# Substitutions in a nanobody against a Vibrio UPF0102 protein

The target is the UPF0102 protein VEZ01S_38_00600 from Vibrio.

Target sequence: MSLLNKLAIGHKYEAKAQRYLAKQGLDFIEKNFHAKCGEIDLIMKDKQEFVFVEVKYRKQQHYGSGVDAVSHSKQLKIKKTAMLWMMKNNLSPSHTYFRFDVISLSSDPEKVEWIQNAIVEG

Starting nanobody, numbered sequentially along the chain: QWQLVESGGGLVQAGGSLRLSCTASGFTGSFYLMGWYRQTAGNEREWVAFIDLDGDIMYADSVKGRFTISRDNAKNTVYLQMNSLKPEDTAVYYCATLESYSRPGTSWGQGTPVTVSS

A model of the two together, with the target as the first chain:
Amino acid sequence: MSLLNKLAIGHKYEAKAQRYLAKQGLDFIEKNFHAKCGEIDLIMKDKQEFVFVEVKYRKQQHYGSGVDAVSHSKQLKIKKTAMLWMMKNNLSPSHTYFRFDVISLSSDPEKVEWIQNAIVEG
Amino acid sequence: QWQLVESGGGLVQAGGSLRLSCTASGFTGSFYLMGWYRQTAGNEREWVAFIDLDGDIMYADSVKGRFTISRDNAKNTVYLQMNSLKPEDTAVYYCATLESYSRPGTSWGQGTPVTVSS
Repeated sequence: MSLLNKLAIGHKYEAKAQRYLAKQGLDFIEKNFHAKCGEIDLIMKDKQEFVFVEVKYRKQQHYGSGVDAVSHSKQLKIKKTAMLWMMKNNLSPSHTYFRFDVISLSSDPEKVEWIQNAIVEG
Repeated sequence: QWQLVESGGGLVQAGGSLRLSCTASGFTGSFYLMGWYRQTAGNEREWVAFIDLDGDIMYADSVKGRFTISRDNAKNTVYLQMNSLKPEDTAVYYCATLESYSRPGTSWGQGTPVTVSS
């Protein structure tokens, strides 16, 4: 599979995730925010809450597997990158409502797995 | 209680240099993020540069190539070396810190004024 085909597949699933979440009532803020420390696939807003979304593509539906696949290292990168995004946008992380969601998509449009607060602190 | 203590501001001619420093006096932990913002009168504060605990750096486009940020984790101190200064760099410069990405506490300094004359 060429690099262009892999990029096209990624853009397709990111666009699908954005549309799905918009239908659920979330407002789009930004996509594909990149920093040296990591990246955020999709940034949405759920009323007063910023939602940092990790978009996963899976070829096969497996029982209970989608959310658990985000490694600890990836979770740290996502958290670091989200903090940087908030600071760059004049949002104090200590005074901003935010959460981390994971959305898993496949070729089957009826098989959307959206886990809110999938990466928590505590 | 700890506090941010900024220094190094002043008056300089265009093309000149200044070095700002900011120390978290009395703080015993480590900051995930340290950095600098600046603000002109009547405008919103804008970010200038950030450096994280691992040494990863970000700069605003307007200062890339002219400013260098660094930190000394043992002293909880962040520095901003400002070279090739322009009149549009005139602002009050604020040190800012973020304690943790899991339970973020942010703190701001009092600011140090920088004036760049043409």

Every structure and binding outcome we discuss is computed, not measured.

## Step 1: I57T

We begin with I57T in the binder's CDR2, and predicted affinity is about unchanged. The starting design cannot be placed reliably on the target, and the smaller, polar Thr57 finds no lasting contact. The start remains our baseline, the best design so far.

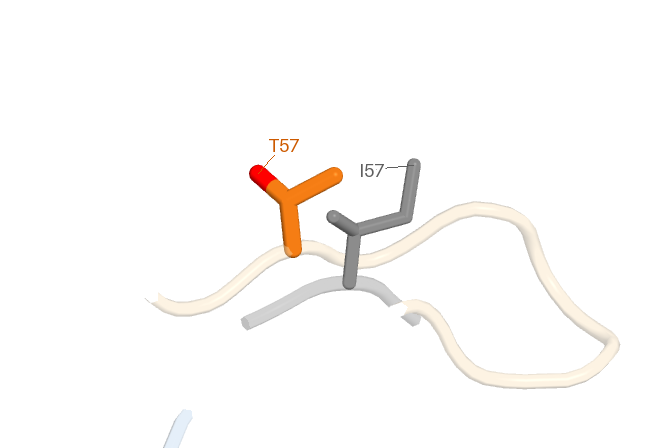
I57T, with the old side chain gray and the new one orange; target residues, blue in other close-ups, are too distant to appear. The close-ups each come from a single predicted structure, whose polar contacts are dashed; the text counts only contacts that most of the models share.

## Step 2: D56L+T106H

D56L+T106H ranks worse. Leucine removes a negative charge from CDR2, and histidine brings a ring into CDR3. Neither design has a dependable pose, so contacts cannot tell us why.

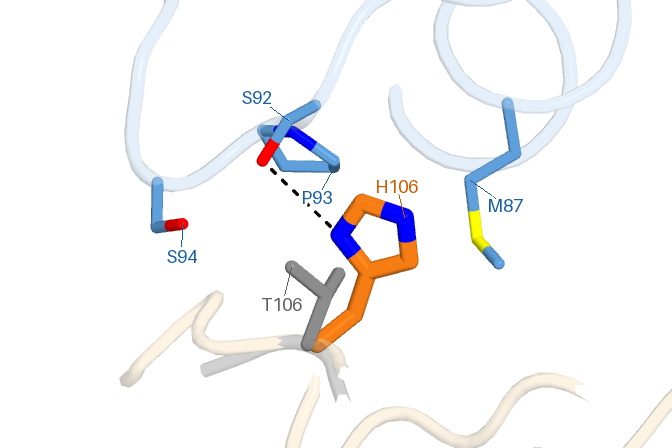
T106H, with target Met87, Ser92, Pro93 and Ser94.

## Step 3: P104I

With P104I, predicted affinity falls. Replacing proline frees the CDR3 backbone, which may be a cost, but the binding geometry is too uncertain for us to check.

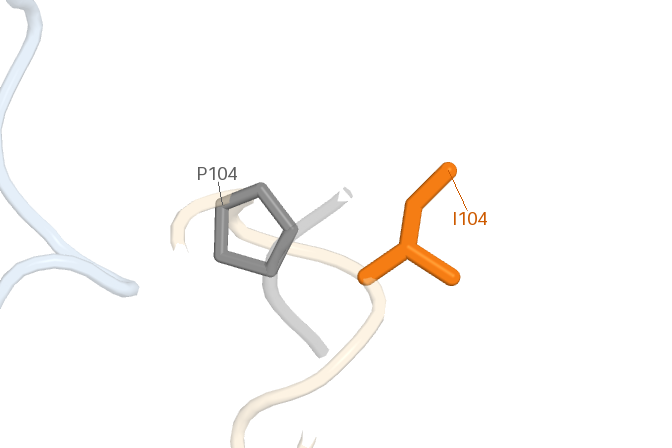
P104I, with the old binder laid onto the new pose and no target residue near enough to draw.

## Step 4: I57W+P104L

I57W+P104L is inferior by the score. We now have a bulky indole in CDR2 and a flexible hydrophobic residue in CDR3, and the nanobody still finds no convincing place on the target.

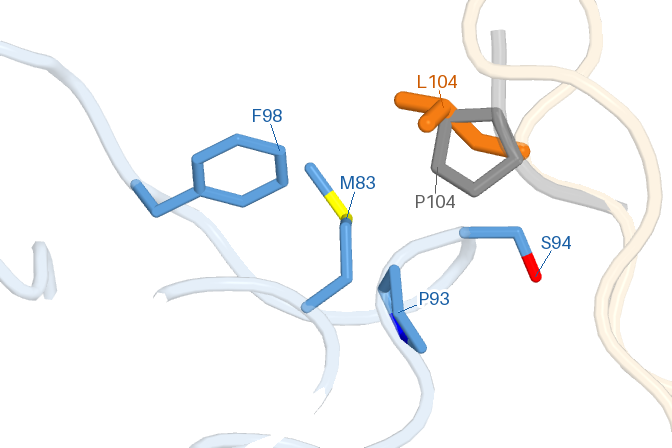
P104L, with target Met83, Pro93, Ser94 and Phe98.

## Step 5: L98R+P104L

Predicted affinity is lower for L98R+P104L. Within CDR3, a hydrophobic side chain becomes positively charged and the proline again becomes leucine. There are no trustworthy contacts to interpret, and we keep the starting design.

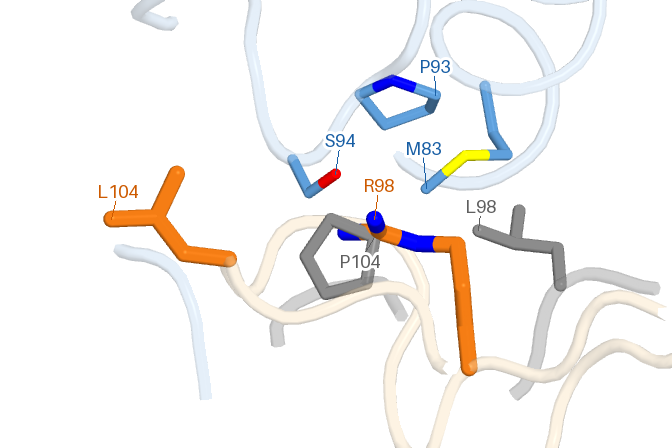
L98R+P104L, with target Met83, Pro93 and Ser94.

## Step 6: I57T+M58Y

I57T+M58Y ranks far better, and now we have a pose to read. The binder's Tyr58 rests against target Lys36, in a loop, and Leu84, in a helix, and hydrogen-bonds to the backbone of target Cys37. The backbone of Thr57 bonds to target Lys36.

Recall that I57T alone changes little. That points to the tyrosine, whose rigid ring may bridge loop and helix better than flexible methionine, though it may need Thr57 beside it. We carry both forward as the baseline.

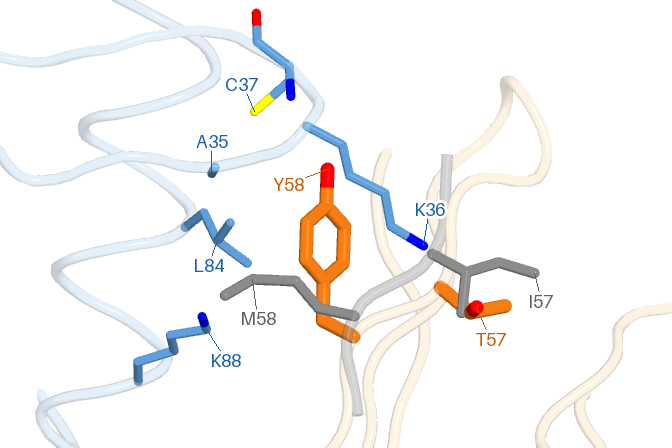
I57T+M58Y, with target Ala35, Lys36, Cys37, Leu84 and Lys88.

## Step 7: D56S+P104L

Predicted affinity falls sharply with D56S+P104L. Ser56 touches target Lys36 just as aspartate does. But where Pro104 sits against target Pro93, Leu104 only grazes Ser94.

Elsewhere, the binder's Tyr32 and Arg103 gain hydrogen bonds to the target backbone, while Leu33, Arg45 and Thr106 lose contacts with target Met87, Asn90 and Ser94, respectively. This suggests a shifted CDR3, although we cannot separate the two substitutions.

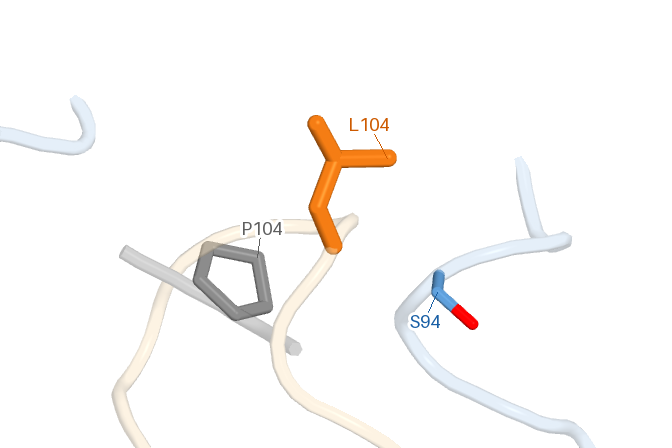
P104L near target Ser94, with the old binder laid onto the new pose.

## Step 8: D56F

With D56F, predicted affinity rises. Asp56 touches only Lys36 on the target, whereas Phe56 lies against both Lys36 and Cys37. Lysine has a long hydrocarbon stem, and covering it and the neighbouring cysteine with a ring is plausibly worth more here than offering an opposite charge.

The binder's Phe50 also gains contact with target Leu84, while Arg45 gives up a hydrogen bond to target Asn90. Phe56 joins the baseline.

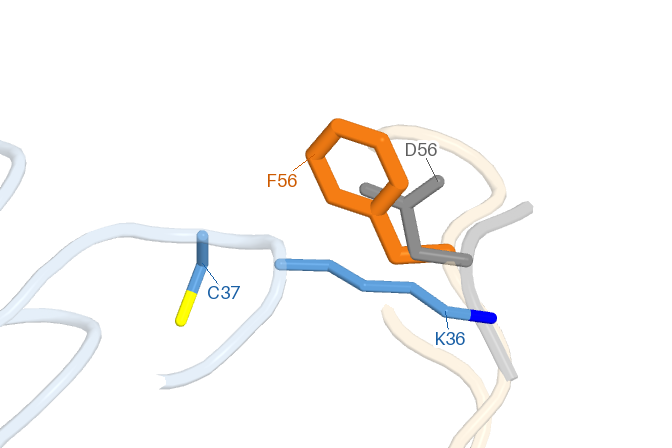
D56F, with target Lys36 and Cys37.

## Step 9: T106Y

T106Y ranks worse. The binder's Thr106 hydrogen-bonds to Ser92 and Ser94 in a target loop and touches Pro93 between them. Tyrosine lies against Met87, Ser92 and Pro93, but only its backbone bonds to Ser94.

The binder's Arg45 and Leu98 gain contacts, while Phe50 leaves target Leu84. We can infer that extra packing does not repay the loss of a small, well-placed hydroxyl.

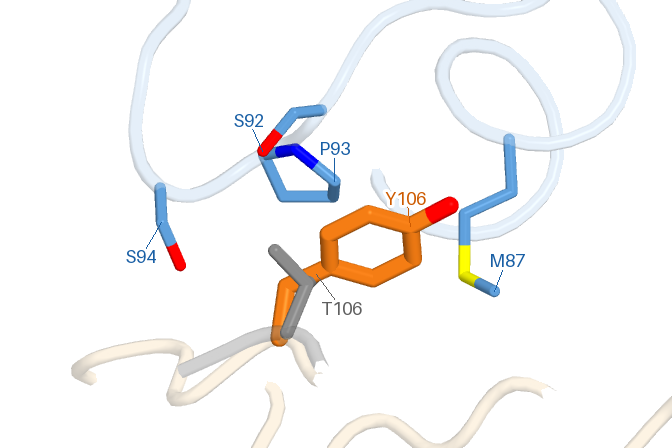
T106Y, with target Met87, Ser92, Pro93 and Ser94.

## Step 10: T57P+T106L

Predicted affinity is much lower with T57P+T106L. Proline, which has no amide hydrogen and restricts the chain, loses Thr57's backbone bond to target Lys36. Its neighbours suffer too: Phe56 leaves target Cys37, and Tyr58 leaves Lys36. Meanwhile, Leu106 touches target Met87 and Ser92 but bonds to neither serine. Either substitution could be responsible.

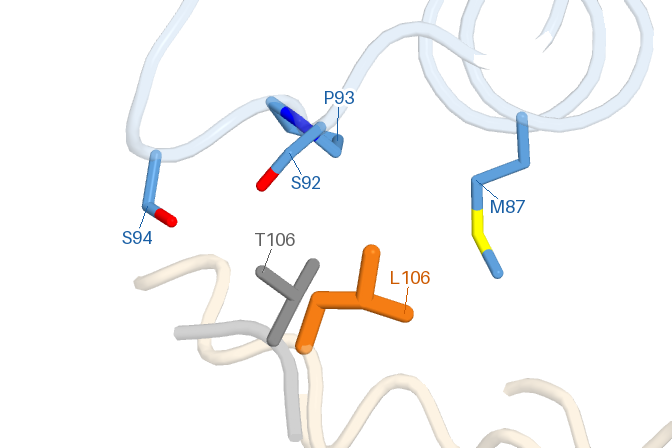
T106L, with target Met87, Ser92, Pro93 and Ser94.

## Step 11: F56M

F56M is inferior by the score. Methionine keeps the contact with target Lys36 but loses Cys37. Hydrophobic character alone seems insufficient, and the breadth of the flat ring probably matters.

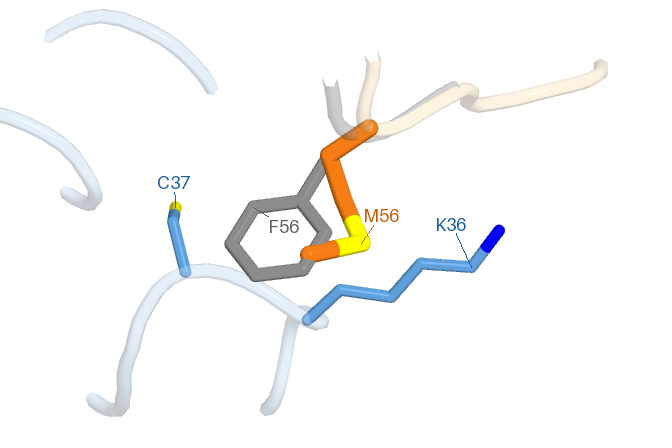
F56M, with target Lys36 and Cys37.

## Step 12: F56I+T106L

F56I+T106L ranks far worse. The branched Ile56 reaches target Lys36 but not Cys37, and Leu106 trades the serine hydrogen bonds and Pro93 for contact with target Met87. The binder's Phe50 also loses target Lys88. Both loops give something up, so we cannot blame just one.

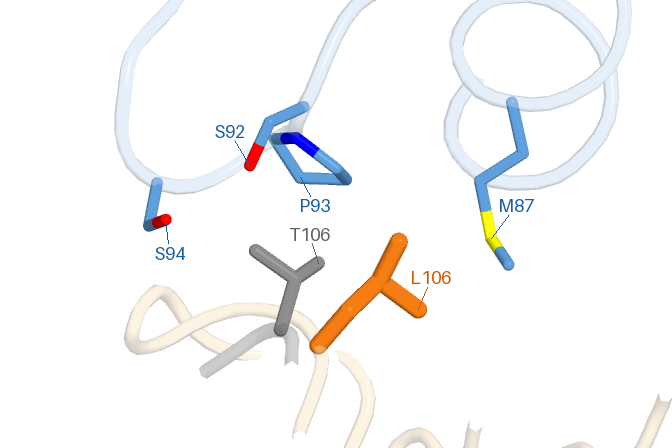
T106L, beside target Met87, Ser92, Pro93 and Ser94.

## Step 13: Y58F+T106L

With Y58F+T106L, predicted affinity falls steeply. In the baseline, Tyr58 meets target Lys36 and Leu84, and Thr106 bonds to the target serines. Each substitution removes a hydroxyl, and the variant has no reliable pose. Since every pair containing T106L has fared badly, the value of the tyrosine hydroxyl stays open.

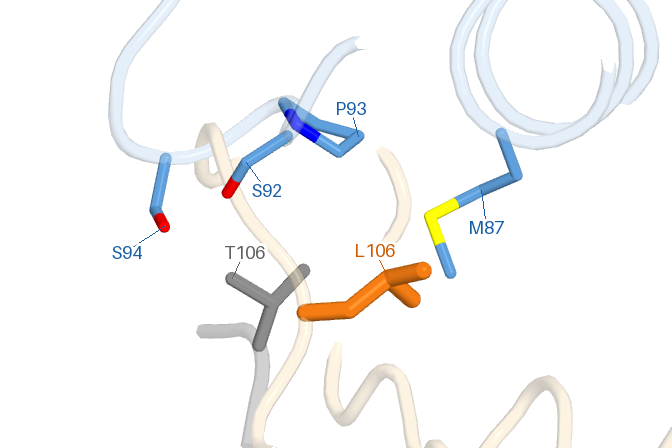
T106L laid onto the earlier design's pose, with target Met87, Ser92, Pro93 and Ser94.

## Step 14: D54T+P104Q

D54T+P104Q is far inferior by the score. Neutral Thr54 cannot replace Asp54's salt bridge to target Lys80. Gln104 forms a backbone-to-backbone bond with target Ser94 but gives up proline's nonpolar contacts with Met83 and Pro93.

The binder's Leu33 and Leu98 gain packing, while Phe50, Tyr101 and Thr106 each lose some. Lost charge pairing and altered loop shape may both contribute.

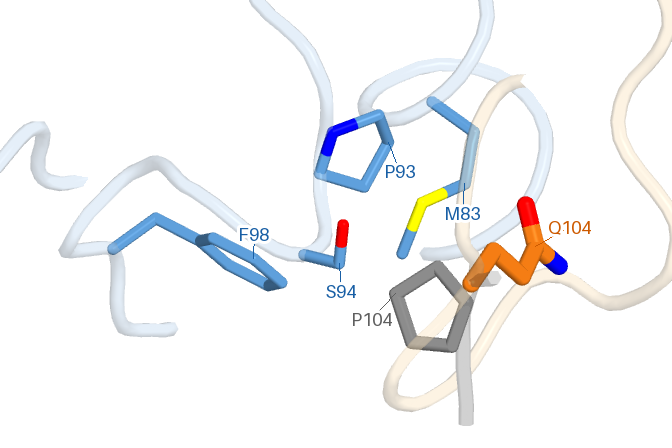
P104Q, with target Met83, Pro93, Ser94 and Phe98.

## Step 15: Y58T

Predicted affinity is far lower for Y58T. This substitution alone leaves the nanobody without a dependable pose. Threonine has a hydroxyl, but is presumably too short to span target Lys36 and Leu84 as tyrosine does.

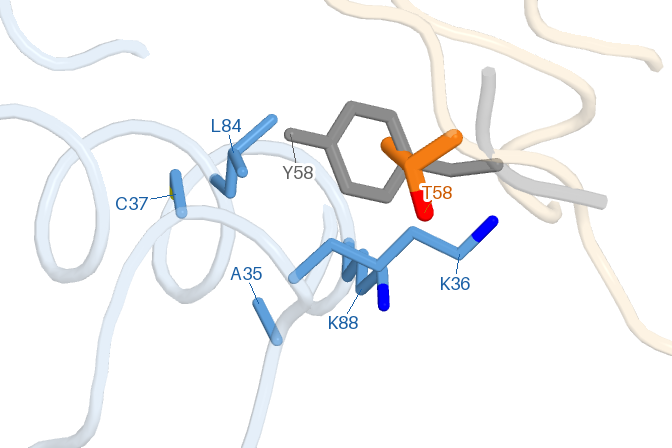
Y58T, with target Ala35, Lys36, Cys37, Leu84 and Lys88.

## Step 16: Y58W

Y58W ranks far worse, and the pose again becomes uncertain. So being aromatic is not enough. Tryptophan may be the wrong shape for tyrosine's place against target Lys36 and Leu84, or it may miss the hydroxyl; we have no contacts to decide.

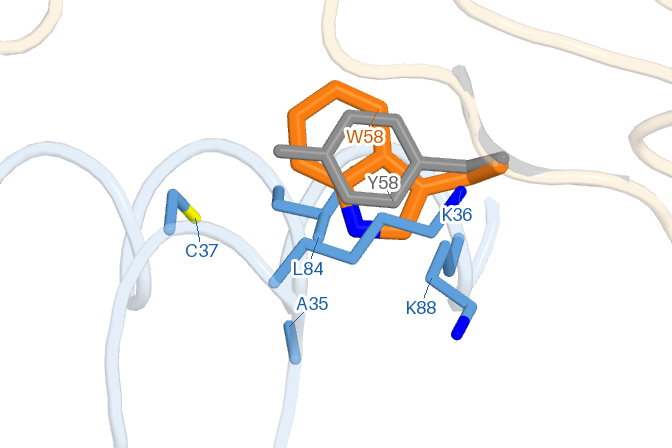
Y58W laid onto the earlier design's pose, with target Ala35, Lys36, Cys37, Leu84 and Lys88.

## Step 17: F56R+Y101A

Predicted affinity falls with F56R+Y101A. Arg56 still touches target Lys36 and Cys37, though it puts a positive charge beside a lysine. In CDR3, Tyr101 lies along the target's helical Leu76, Lys79 and Lys80, and alanine retains only Lys80. Repulsion, lost coverage or both could explain the decline.

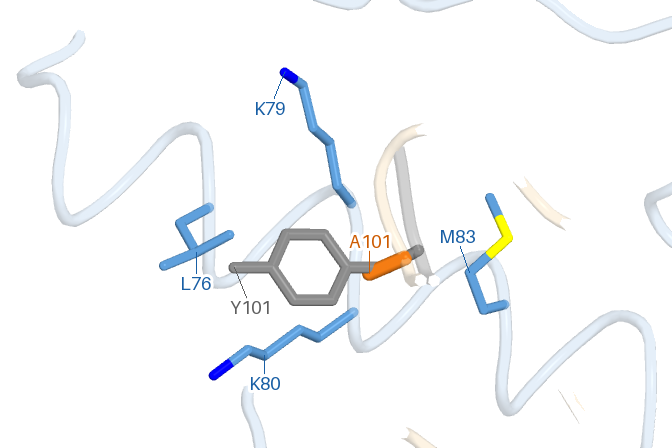
Y101A, with target Leu76, Lys79, Lys80 and Met83.

## Step 18: D54S

D54S ranks worse. The salt bridge to target Lys80 disappears, and serine finds no stable partner. The binder's Tyr32 gains a bond to the backbone of that lysine, and Leu33 reaches target Leu84, but apparently these do not make up for the charge pair. The baseline stands.

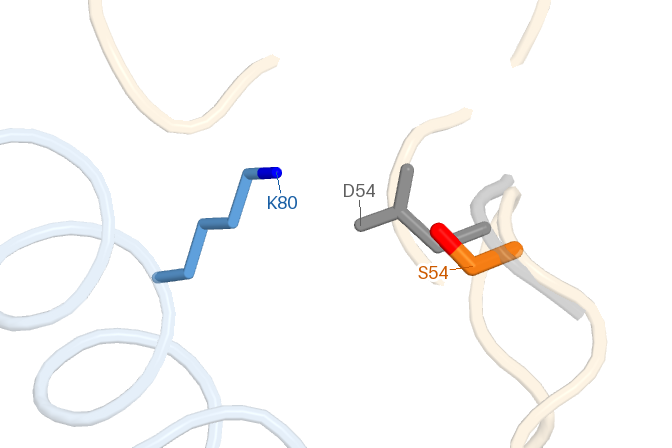
D54S, with target Lys80.

## What this target wants from a binder

The best design overall is the baseline from step 8, carrying D56F+I57T+M58Y. It ranks far better than the start, and its interface is predicted with confidence.

Final sequence: QWQLVESGGGLVQAGGSLRLSCTASGFTGSFYLMGWYRQTAGNEREWVAFIDLDGFTYYADSVKGRFTISRDNAKNTVYLQMNSLKPEDTAVYYCATLESYSRPGTSWGQGTPVTVSS

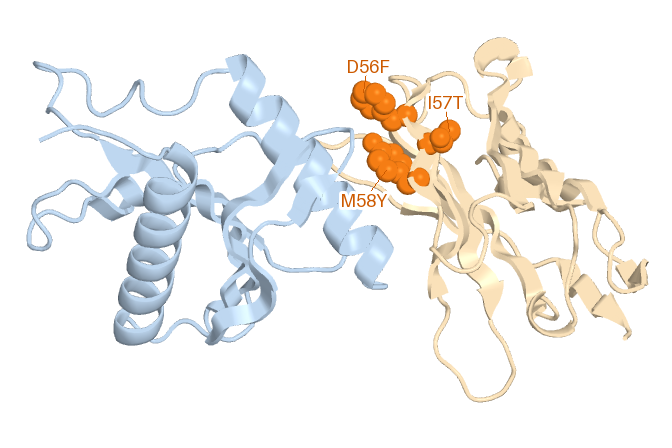
The final complex, with the target pale blue, the binder pale orange and the side chains of D56F+I57T+M58Y as orange spheres.

In CDR2, the predictions favor tyrosine at 58, spanning target Lys36 and Leu84, and phenylalanine at 56, covering Lys36 and Cys37. They also favor a backbone able to hydrogen-bond at 57 and a negative charge at 54, facing target Lys80.

In CDR3, they favor small, polar Thr106 for the target's Ser92 and Ser94. Pro104 against target Met83 and Pro93, and Tyr101 along the helix, also look worth keeping, though that evidence comes mostly from paired substitutions. Around these, the binder's Tyr37, Trp47 and Phe50 together cover target Met87 and Lys88, with no alternatives tested.

The predictions argue against shrinking or enlarging Tyr58, removing the ring at 56, neutralizing Asp54 or adding bulk at 106, and more tentatively against proline at 57. Several lower-ranked variants gain new contacts, so when we judge a substitution, we also have to ask what it displaces.